# Nanobody recognition of a UspA domain-containing protein

The target is a UspA domain-containing protein from Mesangiospermae.

Target sequence: MAAAPAQQKMMVAIDDSECSQYALEWALRNLAPGRLVLLTVQPYAPLGYIPAAAGSPLGPSVVSPELIRSVTEHQRQLAQALVDKAKAICADHGVDAETIIEVGEPKETICEAAEKLNVDLLILGSHSRGPIQRFFLGSVSNYCTHHAKCPVLVVKKKE

Starting nanobody, numbered sequentially like the target: QVQLQESGGGLVQPGGSLRLSCTASESVDSTYTLGWYRQISGKERELVARIIVSVGKLDYSDSVKGRFTITRDNTKNTVYLQMNSLKRGDTAVYYCNALVAIGKIVQDIWGQGTQVTVSS

Co-folded model of the target and the binder:
């Protein structure tokens, strides 16, 4: 009757911040996850506005399909490099993590992915509450703790 | 609110034994780690022993390995620390710790601590 509990599926949301890397390493050291998913969310490519390409804030310029493809491919390459680095960190701890790249609004996409994948624990990084910037310290974590269907662990980097 | 209650501390001679227990005041939604930390006077709190629940892994600090044993009651409310071959260096306040989900928030819960004194 009582089957042994299945390994919990844990998810770490990853971006290029030191806070997300700290949270990943903390989870590897302290939770010994048997099943780990690494998720990064890339924003939608901007359509109609390419500020660096336009050089002006005045509005849209003609955006060629070639430029859109180039921006999209660059964003994909950055996302792939990010998850590859995170997967290597996991491998250093003996964990073969699954990696997922999604496109969308980060906070909503993270919560939706955790639900769709039946994640048992969502792990997020956050800045410590210093005098630096209080804005959106944990905007993703604040959103997810209110909207996720699974428990959320917020790991704060602290001195 | 979930509270952890330690018991079993006290005064013991070197080479003696003590068994600490820690009981949670109520059920929690999920438990991720259970363990014991200690604070030796003048030092920071340090890990003694813990159970990483997801894989059943037992972590012991090097200073207690082979002498201390952590176990969990299968009814899920009590964790024990059997301390054998106690040394004067084991004198400390011992804290029970659990990383648990209460609703959707994962929290780090600590007991109030129990004093263990090893002295002749």
């Amino acid at each position: 009757m009582a089957a042994a509990p299945a390994q919990q599926k844990m998810m770490v949301a990853i971006d290029d911040s030191e806070c997300s890397q700290y949270a990943l390493e903390w989870a590897l050291r302290n939770l010994a996850p048997g099943r780990l998913v690494l998720l990064t969310v890339q924003p939608y490519a901007p359509l109609g506005y390419i500020p660096a390409a336009a050089g002006s804030p005045l509005g849209p310029s003609v955006v060629s399909p070639e430029l859109i493809r180039s921006v999209t491919e660059h964003q994909r390459q950055l996302a792939q490099a990010l998850v590859d680095k995170a997967k290597a960190i996991c491998a250093d701890h003996g964990v073969d993590a699954e990696t997922i790249i999604e496109v969308g609004e980060p906070k909503e996409t993270i919560c939706e992915a955790a639900e769709k994948l039946n994640v048992d624990l969502l792990i997020l990084g956050s800045h410590s509450r210093g005098p630096i910037q209080r804005f959106f310290l944990g905007s993703v974590s604040n959103y997810c703790t209110h909207h996720a269907k699974c428990p959320v662990l917020v790991v704060k980097k602290k001195e | 609110q979930v509270q952890l209650q330690e018991s079993g501390g006290g005064l013991v001679q070197p080479g003696g034994s003590l068994r600490l227990s820690c009981t949670a005041s109520e059920s929690v939604d999920s438990t991720y780690t259970l363990g014991w930390y200690r604070q030796i006077s003048g030092k920071e709190r340090e890990l003694v022993a813990r159970i990483i629940v997801s894989v059943g892994k037992l972590d012991y600090s090097d200073s207690v390995k082979g002498r201390f044993t952590i176990t969990r009651d299968n009814t899920k409310n009590t964790v024990y620390l059997q301390m054998n071959s106690l040394k004067r260096g084991d004198t400390a306040v011992y804290y029970c710790n659990a990383l648990v989900a209460i609703g959707k928030i994962v929290q780090d819960i600590w007991g109030q601590g129990t004093q263990v004194t090893v002295s002749s």

All structures and effects on binding described here are computational predictions, not experimental measurements.

## 1. S54->L

The change S54->L in the nanobody's CDR2 was strongly disfavored by the calculation. The serine had formed a hydrogen bond to the backbone of target L31, whereas the leucine variant could not be placed reliably on the target. Leucine has no polar side-chain group to offer an exposed backbone, which may explain the loss. The starting design remained the parent, the best design so far and the basis for the next variant.

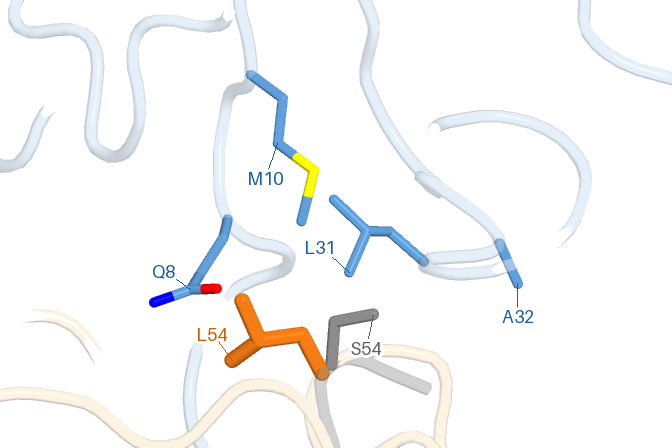
S54->L laid onto the parent's pose near target Q8, M10, L31 and A32, with the old side chain gray, the new one orange and target residues blue. In every panel, a dashed line is a polar contact in that particular model; only those that persist from model to model count as bonds in the text.

## 2. I52->V

Shortening a CDR2 side chain with I52->V was predicted to diminish binding. The isoleucine had rested against target L31, in a helix, and with valine no dependable binding mode emerged. The smaller side chain probably covered too little of this hydrophobic spot. I52 was retained.

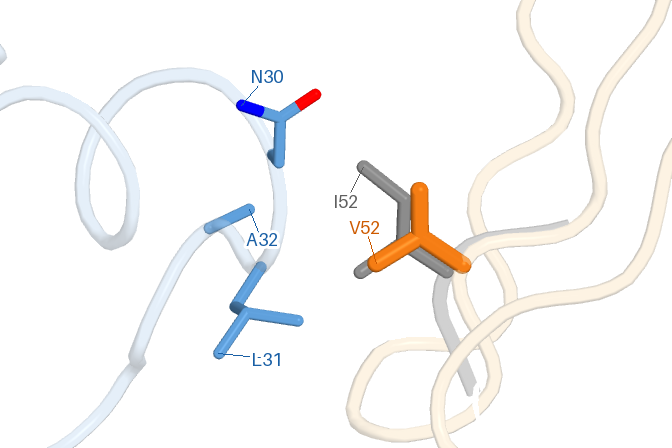
I52->V beside target N30, L31 and A32.

## 3. T33->V

The calculation favored T33->V in CDR1. Both threonine and valine only grazed target N30 and L31, so no new contact accounted for the gain. Valine keeps threonine's branched shape but has a methyl in place of the hydroxyl, which may better suit the surroundings of a leucine. This variant became the parent.

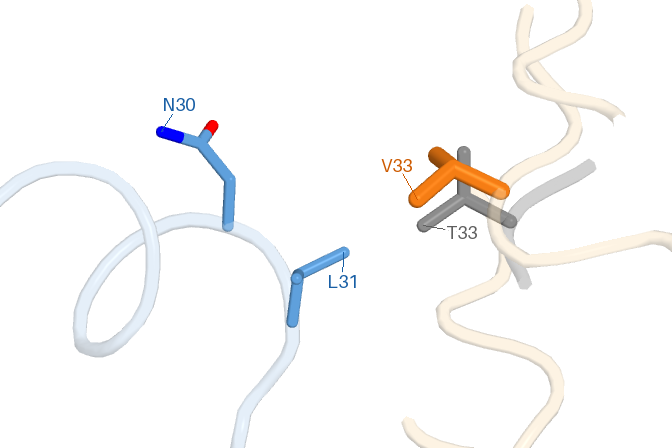
T33->V near target N30 and L31.

## 4. V106->F

In CDR3, V106->F was predicted to diminish binding sharply. The valine had nestled against target P151, V152 and L153, where a loop runs into a strand, and its backbone had hydrogen-bonded to that of V152. The phenylalanine variant had no credible placement, suggesting that the ring was too bulky to lie so close to the strand. The change was discarded.

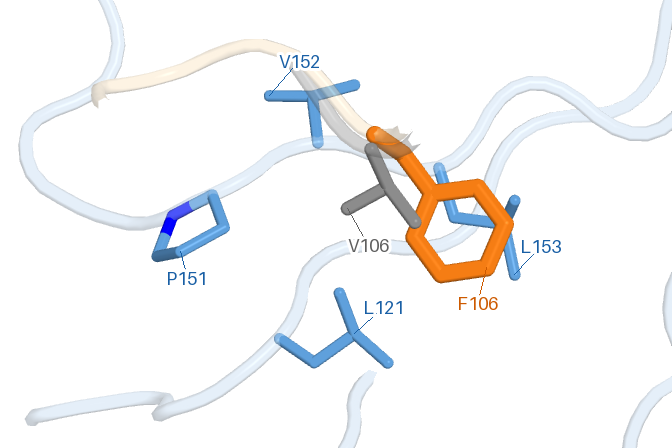
V106->F superimposed on the parent's pose at target L121, P151, V152 and L153.

## 5. I105->N

The CDR3 change I105->N was disfavored by the calculation. The isoleucine had only brushed target T145 and V152, and the asparagine made no lasting contact. Binder S54 gained a hydrogen bond to the backbone of target A32, but binder K104 and V106 lost their backbone pairing with target V152. Isoleucine, which prefers an extended backbone, may have helped hold its neighbors in place. The parent stayed as it was.

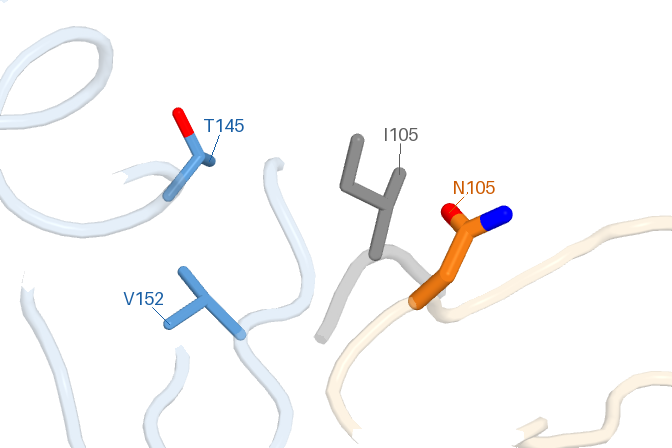
I105->N near target T145 and V152.

## 6. R50->Y

Predicted binding was essentially unchanged by R50->Y in CDR2. The arginine had hydrogen-bonded to target N30 and the backbone of R29. The tyrosine instead lay against target P65, with the nanobody docked differently. The similar outcome therefore did not show that tyrosine could do arginine's job at the original site, and R50 was kept.

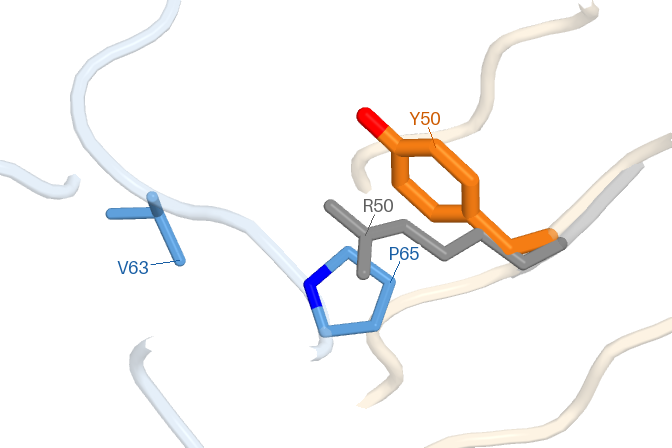
R50->Y near target V63 and P65, with the old binder laid onto the new pose.

## 7. I52->F

Placing an aromatic ring in CDR2 with I52->F was predicted to boost binding. In the parent, isoleucine touched target L31 and A32, and phenylalanine extended that contact to N30, plausibly because its broad face covered more of the helix end.

The rest of the interface shifted too. Binder T31 gained a backbone hydrogen bond to target Q8, while binder Y32 settled against Q8 and hydrogen-bonded to the backbone of target D120. Binder K104 and V106 lost their backbone pairing with target V152, and V106 its packing there. The variant was nevertheless ahead on balance and became the parent.

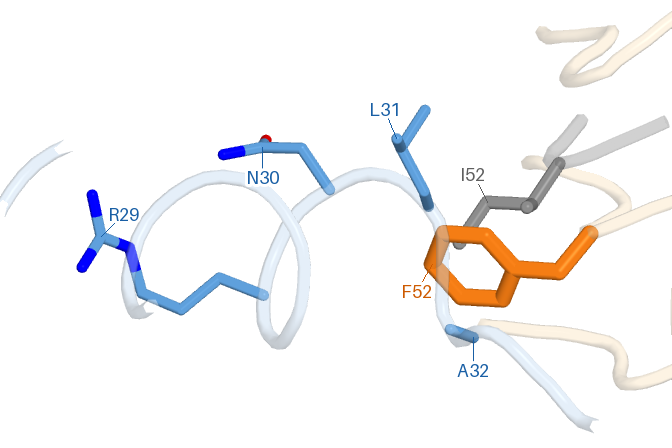
I52->F beside target R29, N30, L31 and A32.

## 8. F52->Y

The calculation disfavored F52->Y at the same CDR2 position. Tyrosine lay against target N30, L31 and A32 just as phenylalanine had, so the contacts did not explain the difference. The added hydroxyl may have been partly shielded from water without finding a partner. F52 was retained.

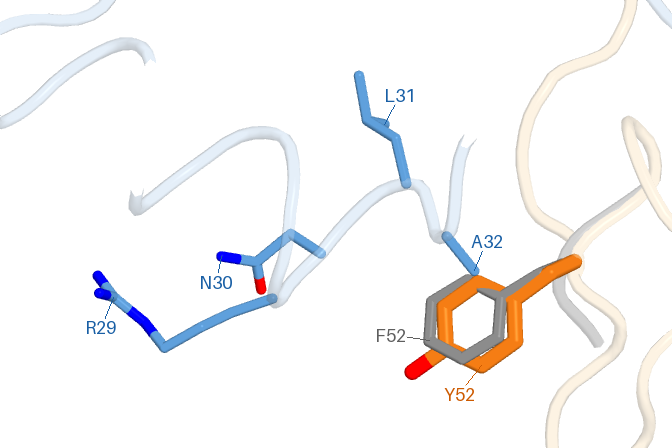
F52->Y beside target R29, N30, L31 and A32.

## 9. Y32->V

Y32->V in CDR1 was predicted to diminish binding. The tyrosine had packed against target Q8 and L121 and hydrogen-bonded to the backbone of D120. The valine met target V71 and H74 instead, in another binding mode altogether. This suggested that tyrosine's reach and hydroxyl helped anchor the nanobody at its site. The change was not carried forward.

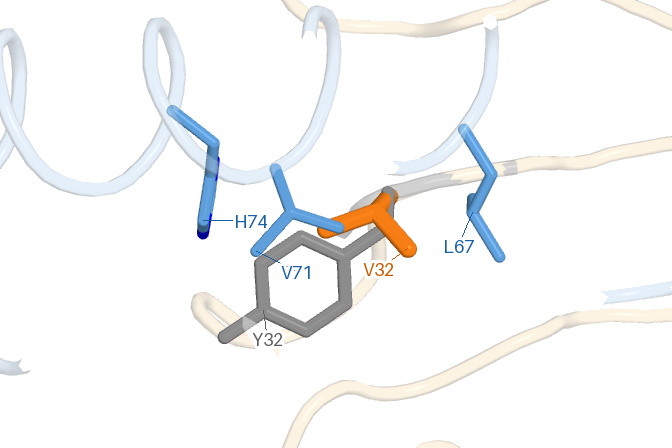
Y32->V near target L67, V71 and H74, with the old binder superimposed on the new pose.

## 10. G103->N

The CDR3 change G103->N made no appreciable difference to the calculation. Glycine had skimmed target P151, and asparagine formed no persistent contact. The position seemed to contribute little directly, and the parent kept its glycine.

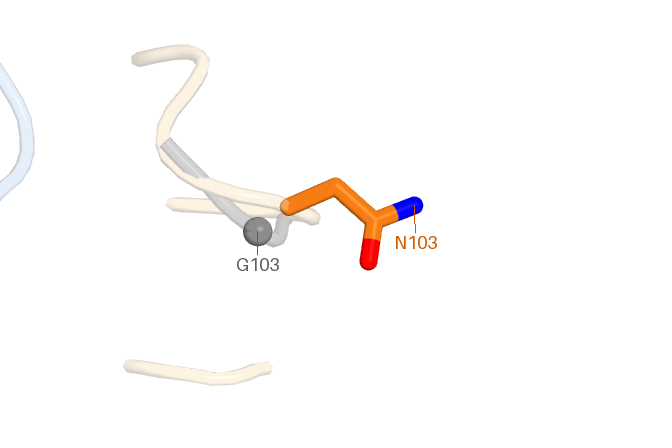
G103->N, with no target residue close enough to be drawn.

## 11. F52->N

F52->N in CDR2 was heavily disfavored by the calculation. Asparagine still touched target L31 and A32 but lost the ring's contact with N30, and new packing of binder K57 on target A32 did not compensate. Together with the valine and tyrosine results, this suggested that the position needed both size and a wholly nonpolar side chain. F52 stayed.

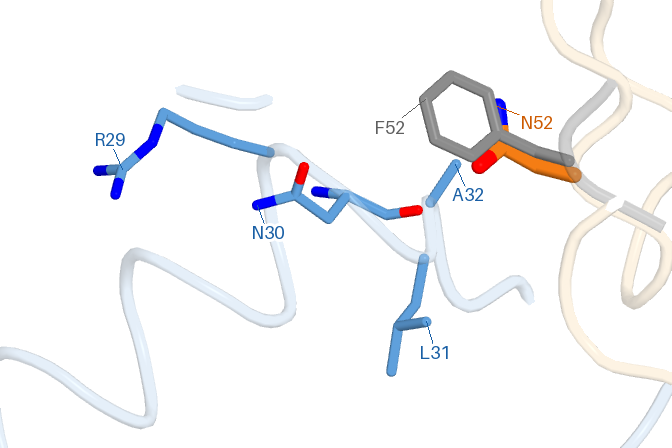
F52->N beside target R29, N30, L31 and A32.

## 12. R50->S

A large drop in binding was predicted for R50->S in CDR2. In this parent the arginine made only marginal contact with target R29 and N30, yet the serine variant had no reliable docked position. Those light contacts hardly explained so large an effect, although serine may simply have been too short to reach the helix. The arginine was kept.

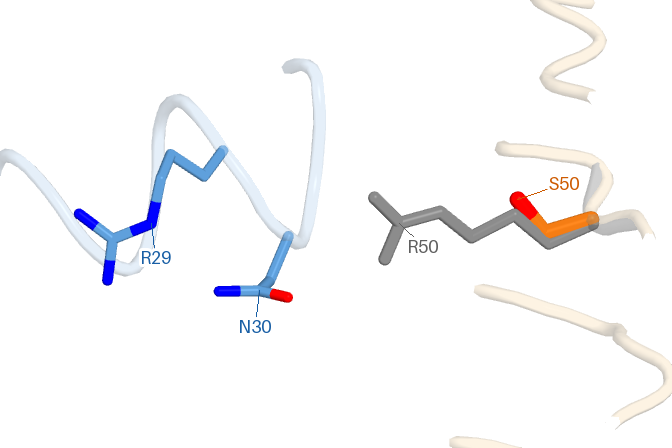
R50->S laid onto the parent's pose near target R29 and N30.

## 13. Y32->H

The calculation strongly disfavored Y32->H in CDR1. Whereas tyrosine had engaged target Q8, L121 and the backbone of D120, histidine left the complex without a well-defined arrangement. Its smaller, more polar ring probably could not both cover the leucine and reach the backbone. The parent was unchanged.

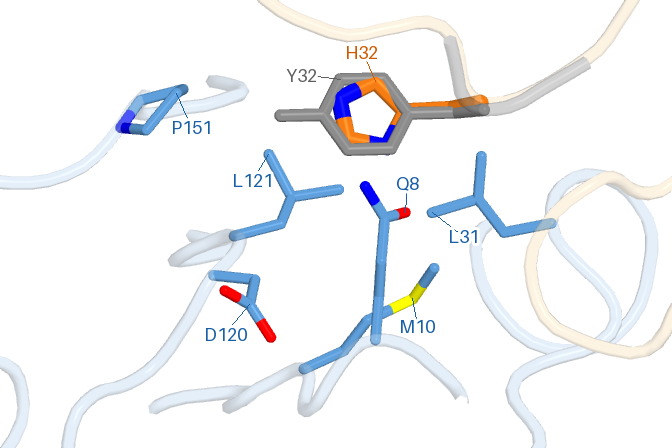
Y32->H among target Q8, M10, L31, D120, L121 and P151.

## 14. S54->Y

S54->Y in CDR2 was predicted to diminish binding. In this parent, serine lightly touched target Q7, Q8, M10, A32 and G34. Tyrosine packed against Q8 and M10 and hydrogen-bonded to the backbone of L31, while binder K104 and V106 recovered their contacts with target V152. However, binder T31 and Y32 lost their hydrogen bonds to target Q8 and D120, respectively. The ring apparently gained its contacts at the expense of CDR1, and S54 was retained.

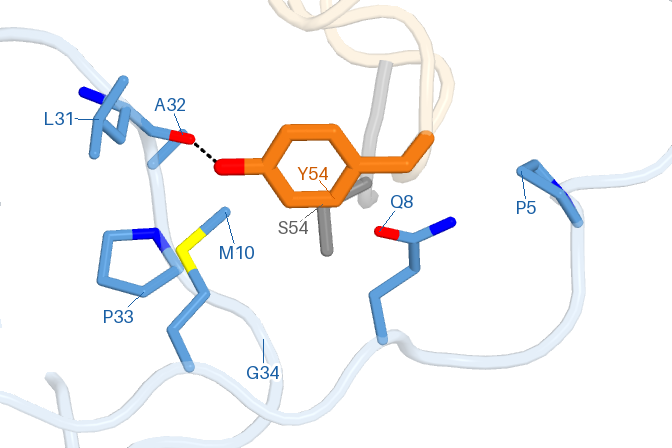
S54->Y near target Q8, M10, L31, A32, P33 and G34.

## 15. V55->F

Enlarging a CDR2 side chain with V55->F was strongly disfavored by the calculation. Valine had made glancing contact with target Q7 and the loop of A32, P33 and G34. Phenylalanine lay against G34 alone. This loop presents backbone more than hydrophobic side chains, so it probably had little to offer a large ring. The variant was set aside.

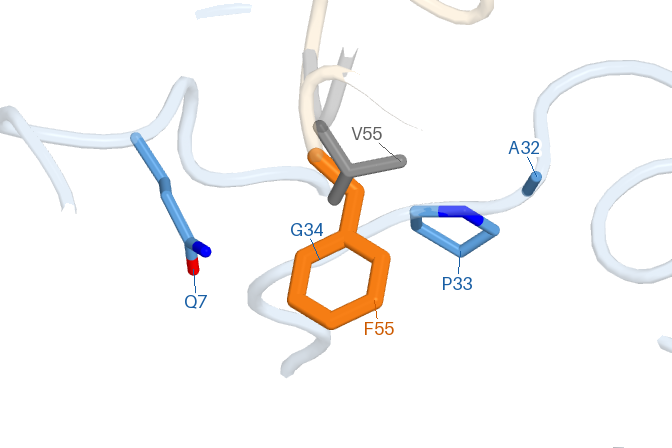
V55->F near target Q7, A32, P33 and G34.

## 16. V55->T

V55->T, at the same CDR2 position, was predicted to boost binding. Where valine had only skirted the target loop, threonine formed a hydrogen bond to the backbone of A32, and binder S54 now packed against target P33. The likely advantage was a hydroxyl added with almost no change in size. This variant became the parent.

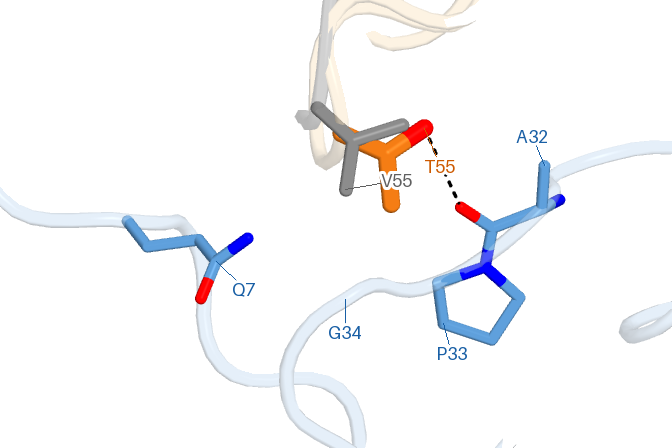
V55->T near target Q7, A32, P33 and G34.

## 17. V33->L

In CDR1, V33->L was predicted to diminish binding markedly. In this parent, valine packed against target L31. Leucine lost that contact and merely brushed N30. Hydrophobicity alone was evidently not enough, and valine's compact shape, branched close to the backbone, probably fitted better. V33 was kept.

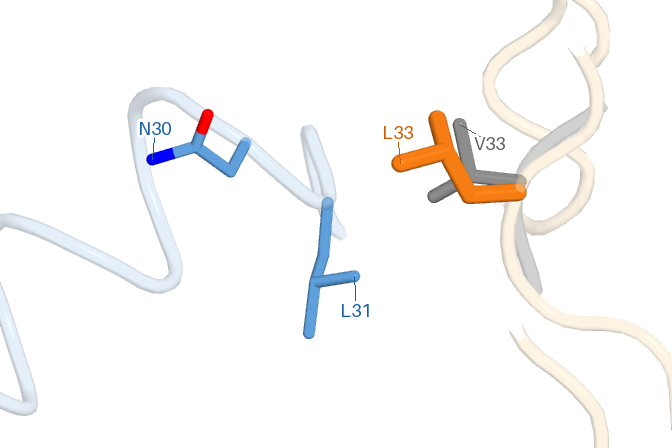
V33->L near target N30 and L31.

## What the predictions favor against this target

The best design carried T33->V, I52->F and V55->T. The calculation favored it by a wide margin over the starting nanobody and modelled its interface with confidence.

Final sequence: QVQLQESGGGLVQPGGSLRLSCTASESVDSTYVLGWYRQISGKERELVARIFVSTGKLDYSDSVKGRFTITRDNTKNTVYLQMNSLKRGDTAVYYCNALVAIGKIVQDIWGQGTQVTVSS

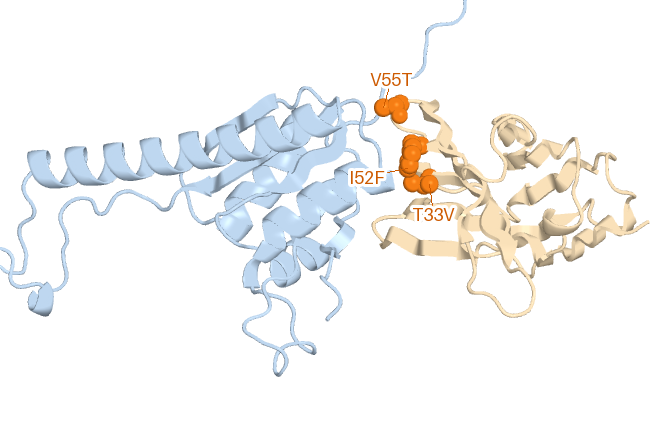
The final complex, with the target pale blue, the nanobody pale orange and the side chains that differ from the start shown as orange spheres.

The predictions favor nonpolar cover for the target's helix end around L31. Binder position 52 did best with phenylalanine, spanning target N30 to A32, and position 33 with compact valine. Binder R50 adds a long polar side chain that hydrogen-bonds to target N30.

Along the adjoining target loop, small hydroxyl-bearing residues are favored. In the final model, binder T55 hydrogen-bonds to the backbone of target A32, while binder S54 rests on P33 and hydrogen-bonds to Q7 and the backbone of G34. Binder position 32 calls for tyrosine, which packs against target Q8 and L121 and reaches the backbone of D120, supported by the backbone hydrogen bond from binder T31 to Q8.

In CDR3, the modest nonpolar side chains of A101 and V106 cover target P151, and K104 lies against target K149 and hydrogen-bonds to the backbone of A148. Backbone pairing with target V152 appears dispensable, since the best design lacks it.

The calculations argue against bulkier side chains at binder positions 33, 54, 55 and 106, smaller or more polar ones at 52, serine at 50, asparagine at 105, and valine or histidine at 32. Overall, they favor closely fitted nonpolar groups on the target's hydrophobic spots and well-placed hydroxyls along its exposed backbone.